The target is a transporter from Sulfurimonas.

Target sequence: MSDFIATIIDIQSVQSLHLVKLTFQGHNLSMISLELSDEVEVGADVKLCVKPSNVTLTKECTEEISISNQLPSQISSIEFGEILTSVKLDFFDYQFETLMTTHKAKQMNLQEGDEIIALINESDLSISSVL

Starting minibinder: NLMTEEELKAYRRRYAKVQVGHVEVTEKYGLKVPREAMKLLRQINKTKEVVWKILKIRKEGGGQEEKLRELEEEFKERLQEAEQTLQDIIEKNQ

Here is the predicted structure of the unmutated complex.
Amino acid sequence: MSDFIATIIDIQSVQSLHLVKLTFQGHNLSMISLELSDEVEVGADVKLCVKPSNVTLTKECTEEISISNQLPSQISSIEFGEILTSVKLDFFDYQFETLMTTHKAKQMNLQEGDEIIALINESDLSISSVL
Amino acid sequence: NLMTEEELKAYRRRYAKVQVGHVEVTEKYGLKVPREAMKLLRQINKTKEVVWKILKIRKEGGGQEEKLRELEEEFKERLQEAEQTLQDIIEKNQ
Repeated sequence: MSDFIATIIDIQSVQSLHLVKLTFQGHNLSMISLELSDEVEVGADVKLCVKPSNVTLTKECTEEISISNQLPSQISSIEFGEILTSVKLDFFDYQFETLMTTHKAKQMNLQEGDEIIALINESDLSISSVL
Repeated sequence: NLMTEEELKAYRRRYAKVQVGHVEVTEKYGLKVPREAMKLLRQINKTKEVVWKILKIRKEGGGQEEKLRELEEEFKERLQEAEQTLQDIIEKNQ
């Protein structure tokens, strides 16, 4: 298991608002931040994080949704609770988690081993450290 | 001789540029050259590991100058290999 470490490839700023473009394992990612450390610059590697409640699943990539980060992933495990279900996903060697209601997980018929798309809004990715 | 901060910055910008190139060739040619696109990704990931070791040693301070020199040479070599692989993909598929 590796950390979620991406390389900064572009930063656009208007006042305190920053649009940051990154790459991870050959995939483009983008994030929005109202503050960036001075260490964040093109060429820097950063550790990213996302809260499990901010990861959405869909079965197909689509341009018909306003979520830019669409990560082709595989379900590695599912833990069904009474109300909430935790789904662990692999995106390359990075493992991350999403939460949803158990009803929704069953309605989607999610199963271990499924290929699925993880959707993460640009405002829901954050930099936890600069390497 | 160890890299200066400015030299390291320049190499890290080249490292970012190779990653942009990898995304571009994967989008344009990935179905035609999946093995070559994957080879480039592995080269990038190996280079990334070396960069992280360099940065860790630089943060810790002295006592490891010979190791740092070896890693900095490895970084240059691996980056050059990745750049060449990227260029080969572009030239073969123009």

All structures and outcomes here are computational: a prediction, not an assay, decides how each change fares.

The first trial changes binder leucine 31 to phenylalanine and valine 51 to threonine, both in helix 2, for a predicted gain. Position 31 makes no lasting target contact in either form, while Thr51 now grazes target Asp45. Elsewhere, binder Arg12 settles against target Ala44, and binder Tyr15 gains a hydrogen bond to target Thr7. A hydroxyl may suit the nearby aspartate, but neither change is tested alone. This design becomes the reference, the one that subsequent changes must beat.

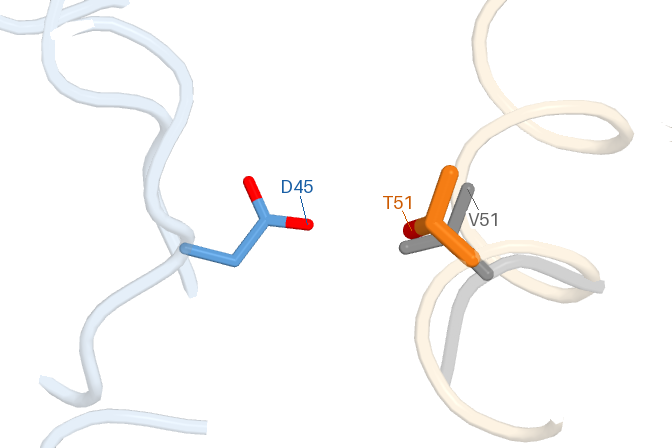
Binder valine 51 to threonine beside target Asp45, with the old side chain gray, the new one orange and target residues blue. In every panel, a dashed line is a polar contact in that particular model; the text follows the consensus of the predictions, so the two can differ.

Trial 2, lysine 59 to leucine in helix 2, ranks far lower. The lysine only brushes target Glu39, Val130 and Leu131, yet with leucine the binder cannot be placed reliably. Losing a positive charge near an acidic residue may matter, though such light contacts hardly explain so large a drop.

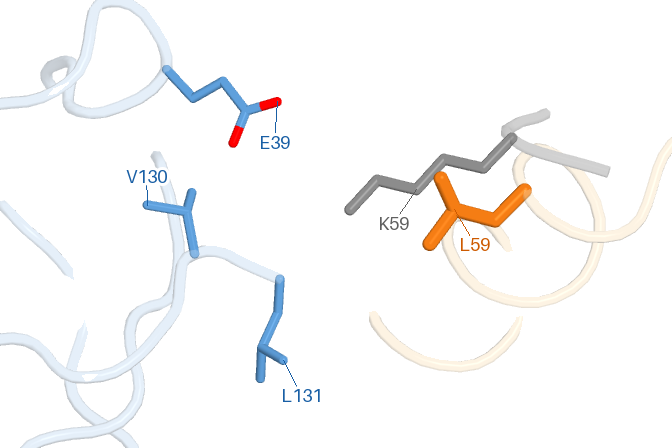
Binder lysine 59 to leucine, with target Glu39, Val130 and Leu131.

In trial 3, lysine 9 to arginine and glutamine 19 to asparagine, both in helix 1, are strongly disfavored by the calculation. Arg9 preserves the salt bridge to target Glu41. Asn19 keeps the hydrogen bond to target Thr23 but loses the one to target Thr7, and binder Tyr15 lets go of target Asp45. Asparagine is a carbon shorter than glutamine, so insufficient reach is a plausible cause.

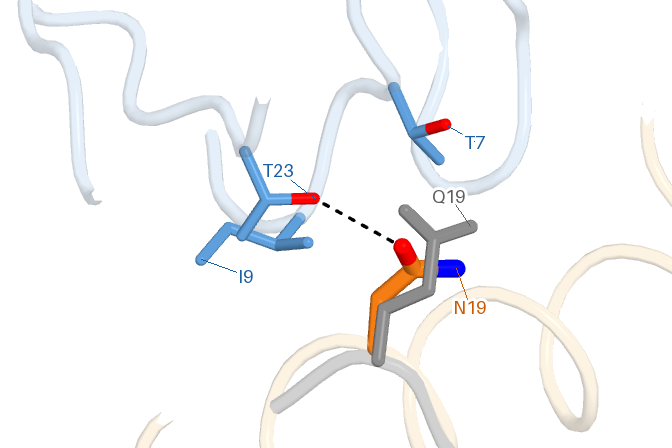
Binder glutamine 19 to asparagine, with target Thr7, Ile9 and Thr23.

Trial 4 pairs arginine 12 to methionine with histidine 22 to glutamine in helix 1, and the predicted loss is large. In the reference, Arg12 lies against target Gly43 and Ala44 and hydrogen bonds to the glycine's backbone, whereas His22 merely skims target Gly26. The variant has no dependable docked position. Methionine cannot donate arginine's hydrogen bond, making it the likelier culprit.

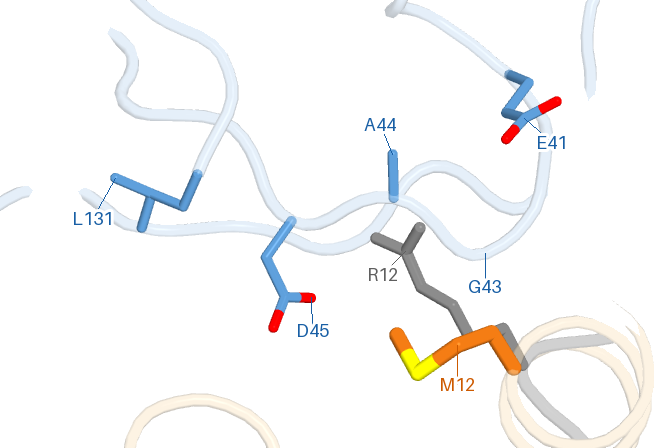
Binder arginine 12 to methionine, with target Glu41, Gly43, Ala44 and Asp45.

Proline 34 to arginine, in trial 5, ranks higher and joins the reference. Neither residue has a steady contact with the target, although binder Ala16 now rests on target Ile9. Proline restricts the backbone and lacks an amide hydrogen, so replacing it may let helix 2 settle differently, an indirect effect at most.

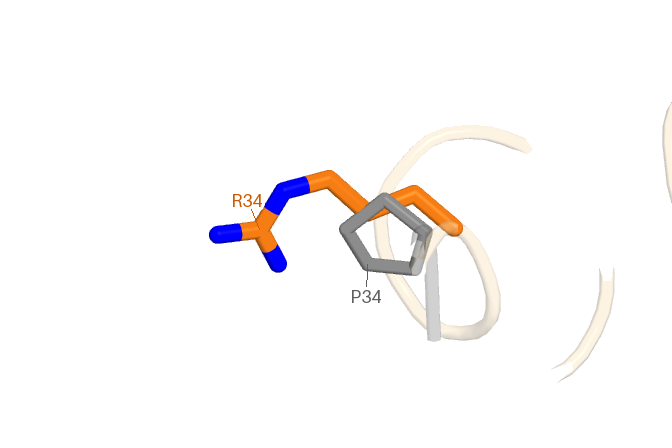
Binder proline 34 to arginine, with no target residue near enough to draw.

Trial 6 changes leucine 41 to tyrosine in helix 2 and is predicted to be very harmful. Tyrosine retains leucine's packing against target Gln25 and even adds a hydrogen bond to it. Meanwhile, binder Gln19 trades its hydrogen bond to target Thr23 for simple packing. The larger ring may nudge the binder out of position, so a new bond need not mean a better interface.

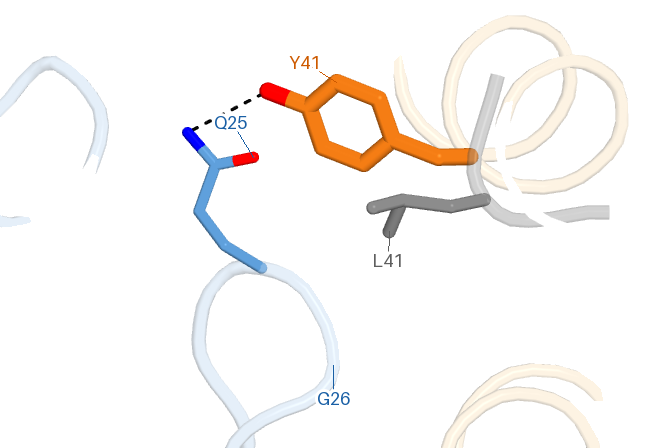
Binder leucine 41 to tyrosine, with target Gln25 and Gly26.

Trial 7 combines leucine 55 to phenylalanine with lysine 59 to leucine and ranks far lower. Phe55 presses on target Leu131, which Leu55 only grazed, and Leu59 loses the lysine's light contacts. Hydrogen bonds form from binder Arg12, Lys48 and Thr51 to the target's Leu131 backbone, Thr7 and Asp45, respectively. However, binder Lys9 loses its salt bridge to target Glu41, and binder Arg12 and Tyr15 lose their bonds to target Gly43 and Thr7. The rearrangement appears to come at helix 1's expense.

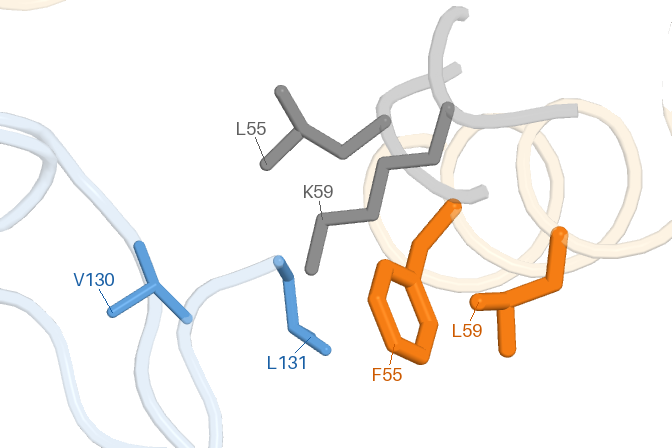
Binder leucine 55 to phenylalanine and lysine 59 to leucine near target Val130 and Leu131, with the old binder laid onto the new pose.

In trial 8, glutamate 5 to lysine and lysine 17 to alanine are favored by the calculation, and both enter the reference. These helix 1 positions have no persistent target contact before or after. Alanine generally suits helices, but the contacts do not explain this gain.

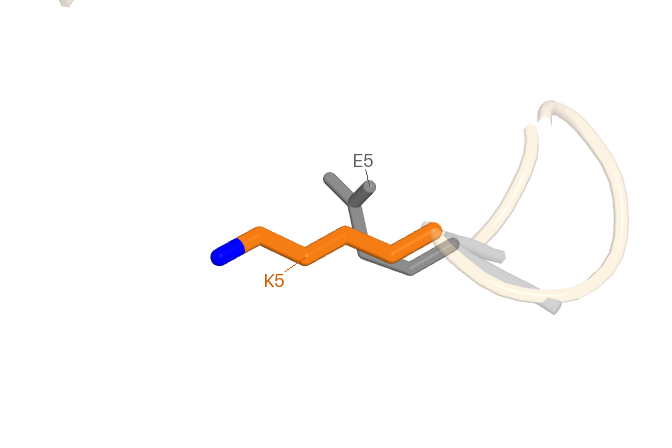
Binder glutamate 5 to lysine, with no target residue near enough to draw.

Trial 9 changes valine 23 to alanine, asparagine 45 to serine and lysine 48 to leucine, for a large predicted loss. In the reference, Val23 sits against target Gly26, Asn45 hydrogen bonds to target Gln25, and Lys48 lightly touches target Ile5, Thr7 and Asp45. The variant cannot be docked with confidence. Shortening both Val23 and Asn45 may remove too much support from the target's Gln25–Gly26 loop.

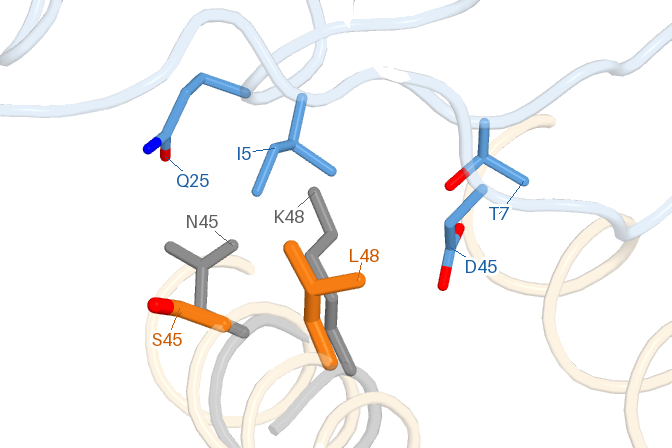
Binder lysine 48 to leucine and asparagine 45 to serine, with target Ile5, Thr7, Gln25 and Asp45.

Leucine 41 to valine and asparagine 45 to aspartate, in trial 10, rank lower. Their packing and hydrogen bond with target Gln25 both fade to glancing contact, and binder Arg12 and Gln19 lose their bonds to target Gly43 and Thr23. Valine has less reach than leucine, and aspartate lacks asparagine's hydrogen bond donor, so either could contribute.

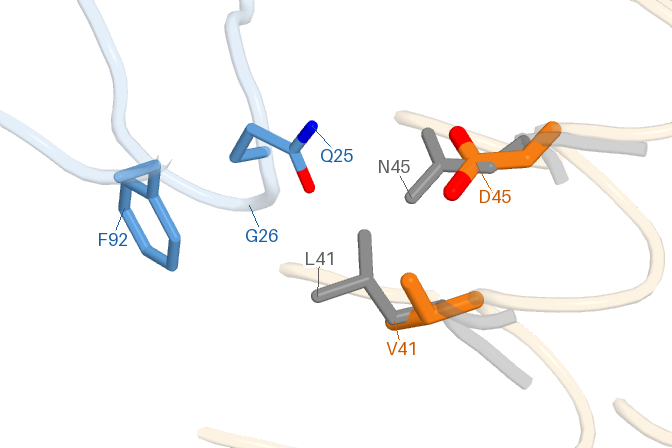
Binder leucine 41 to valine and asparagine 45 to aspartate, with target Gln25, Gly26 and Phe92.

Trial 11, arginine 12 to alanine with leucine 41 to glutamine, is heavily disfavored. Gln41 keeps the packing on target Gln25 and adds hydrogen bonds to it and to the target's Gly26 backbone. Ala12, however, only skims target Val42 and Gly43, and target Thr7 swaps its bond with binder Tyr15 for one with binder Lys48. The new bonds may simply fail to make up for the missing arginine.

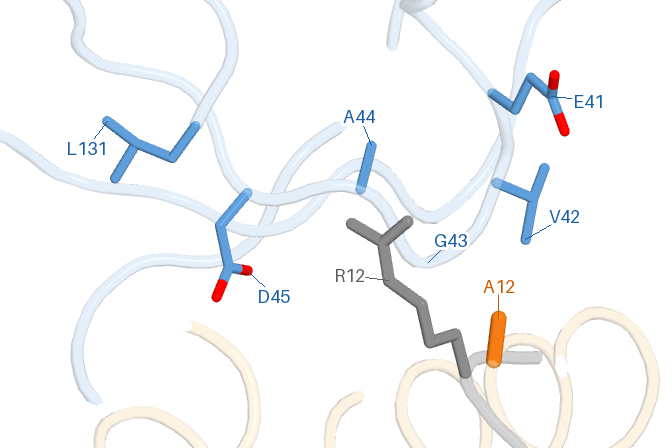
Binder arginine 12 to alanine, with target residues including Val42, Gly43 and Ala44.

Trial 12 changes glutamate 27 to histidine in helix 1 and is predicted to be harmless, with no real gain, so the reference stands. Glutamate's faint contact with target Asn28 disappears, suggesting that it contributes little.

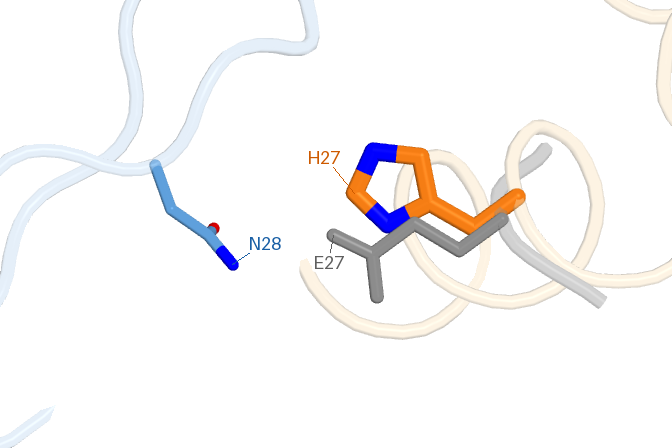
Binder glutamate 27 to histidine, with target Asn28.

Glutamate 27 to glutamine, in trial 13, ranks about level with the reference and is not kept. Glutamine brushes target Asn28 just as glutamate does, so the negative charge seems dispensable here.

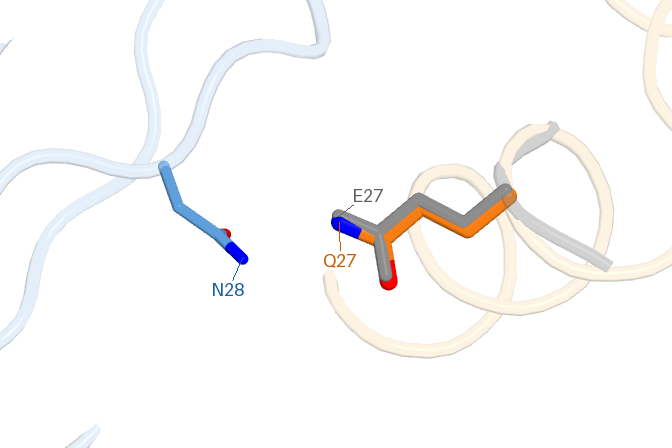
Binder glutamate 27 to glutamine, with target Asn28.

Trial 14 brings together tyrosine 15 to histidine, glutamate 27 to glutamine and lysine 48 to leucine, and is predicted to be helpful. All three pass into the reference. His15 gives up tyrosine's packing and hydrogen bonds with target Thr7 and Asp45. Leu48 still grazes those residues, as Gln27 does target Asn28. Binder Arg12 gains a salt bridge to target Asp45, and binder Lys9 now packs against target Glu41. Removing the tyrosine and a nearby positive charge may free the aspartate for Arg12. Gln27 was neutral alone, but the other changes cannot be separated.

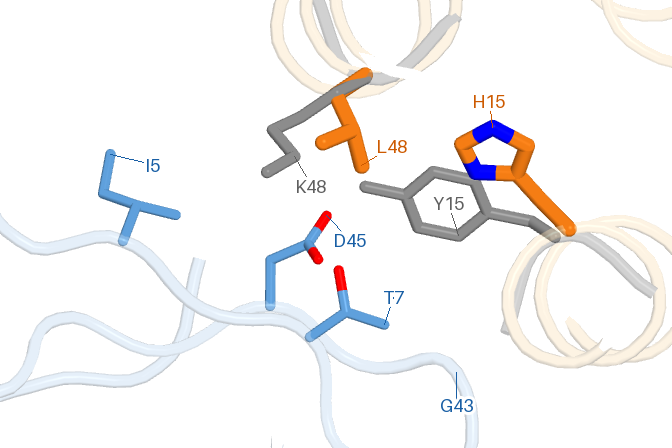
Binder tyrosine 15 to histidine and lysine 48 to leucine, with target Ile5, Thr7, Gly43 and Asp45.

In trial 15, arginine 12 to methionine on its own produces a large predicted loss. Arginine provides the backbone hydrogen bond and packing at target Gly43, plus the salt bridge to target Asp45. With methionine, no convincing complex emerges. This isolates position 12 and suggests that a long side chain is not enough without charge and hydrogen bond donors.

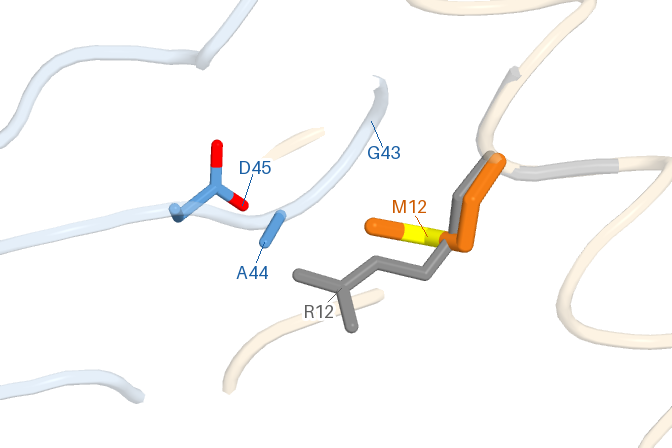
Binder arginine 12 to methionine near target Gly43, Ala44 and Asp45, with the variant laid onto the earlier design's pose.

Trial 16 changes alanine 16 to valine and threonine 51 to valine, and ranks lower. Val16, in helix 1, leans on target Ile9 and Gly43, which alanine only brushed, while Val51 keeps a light touch on target Asp45. Binder Lys9 and Arg12 lose their packing against target Glu41 and Gly43. Extra bulk at position 16 may crowd these neighbors, though the lost hydroxyl at 51 could also matter.

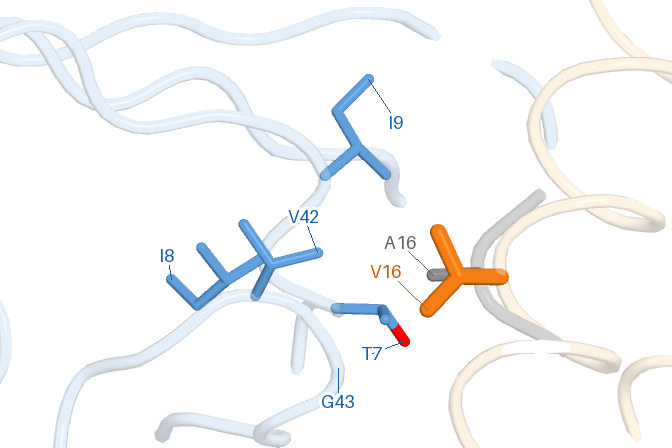
Binder alanine 16 to valine, with target Thr7, Ile8, Ile9, Val42 and Gly43.

Trial 17, arginine 12 to leucine with asparagine 45 to tyrosine, is strongly disfavored by the calculation. The reference uses these side chains to hold target Gly43, Asp45 and Gln25, and the variant's placement is too uncertain to read contacts from. Leucine cannot reproduce arginine's polar bonds, and tyrosine may be too bulky beside target Gln25.

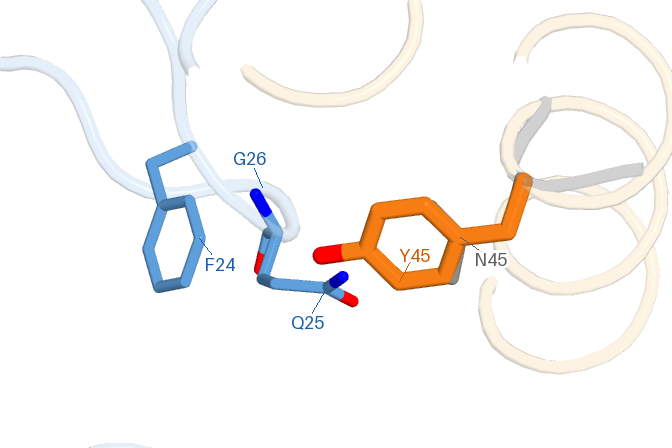
Binder asparagine 45 to tyrosine near target Phe24, Gln25 and Gly26, with the variant laid onto the earlier design's pose.

The best design overall comes from trial 14. It carries Lys5, His15, Ala17, Gln27, Phe31, Arg34, Leu48 and Thr51, ranks far above the start, and has a confidently predicted interface.

Final sequence: NLMTKEELKAYRRRHAAVQVGHVEVTQKYGFKVRREAMKLLRQINKTLEVTWKILKIRKEGGGQEEKLRELEEEFKERLQEAEQTLQDIIEKNQ

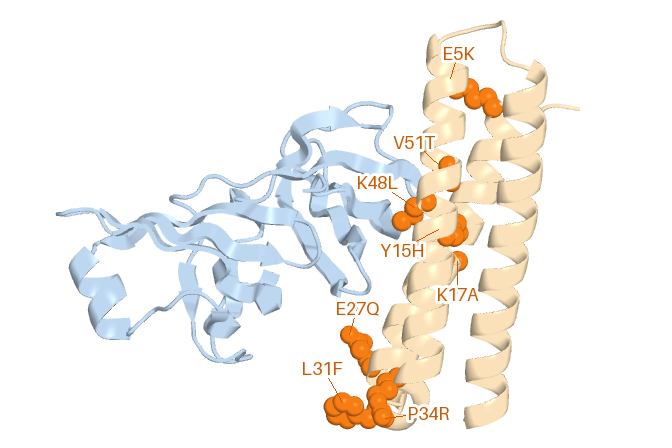
The final complex, with the target pale blue, the binder pale orange and side chains that differ from the start as orange spheres.

Against this target, the predictions favor positive side chains on helix 1 facing the stretch from target Glu41 to Asp45. The evidence is clearest for binder Arg12, which bonds to target Gly43 and Asp45: every variant lacking it ranks far lower. Binder Lys9 pairs with target Glu41, binder Arg13 rests on target Val42, and the long amide of binder Gln19 reaches target Thr7. Binder Val20 and Val23 supply compact nonpolar surfaces for target Ile9 and Gly26.

On helix 2, the favored design holds target Gln25 with a nonpolar Leu41 and a neutral amide, Asn45. Binder Trp52, never varied, covers target Ile5 and Leu131 and hydrogen bonds to target Asp45.

Binder position 27 tolerates other polar residues, but the predictions argue against methionine at 12, tyrosine at 41 and leucine at 59. With less certainty, since these changes came in combinations, they also discourage shortening Gln19, enlarging Ala16 or replacing Asn45. Above all, they disfavor new contacts that come at the cost of Arg12's hold on the target.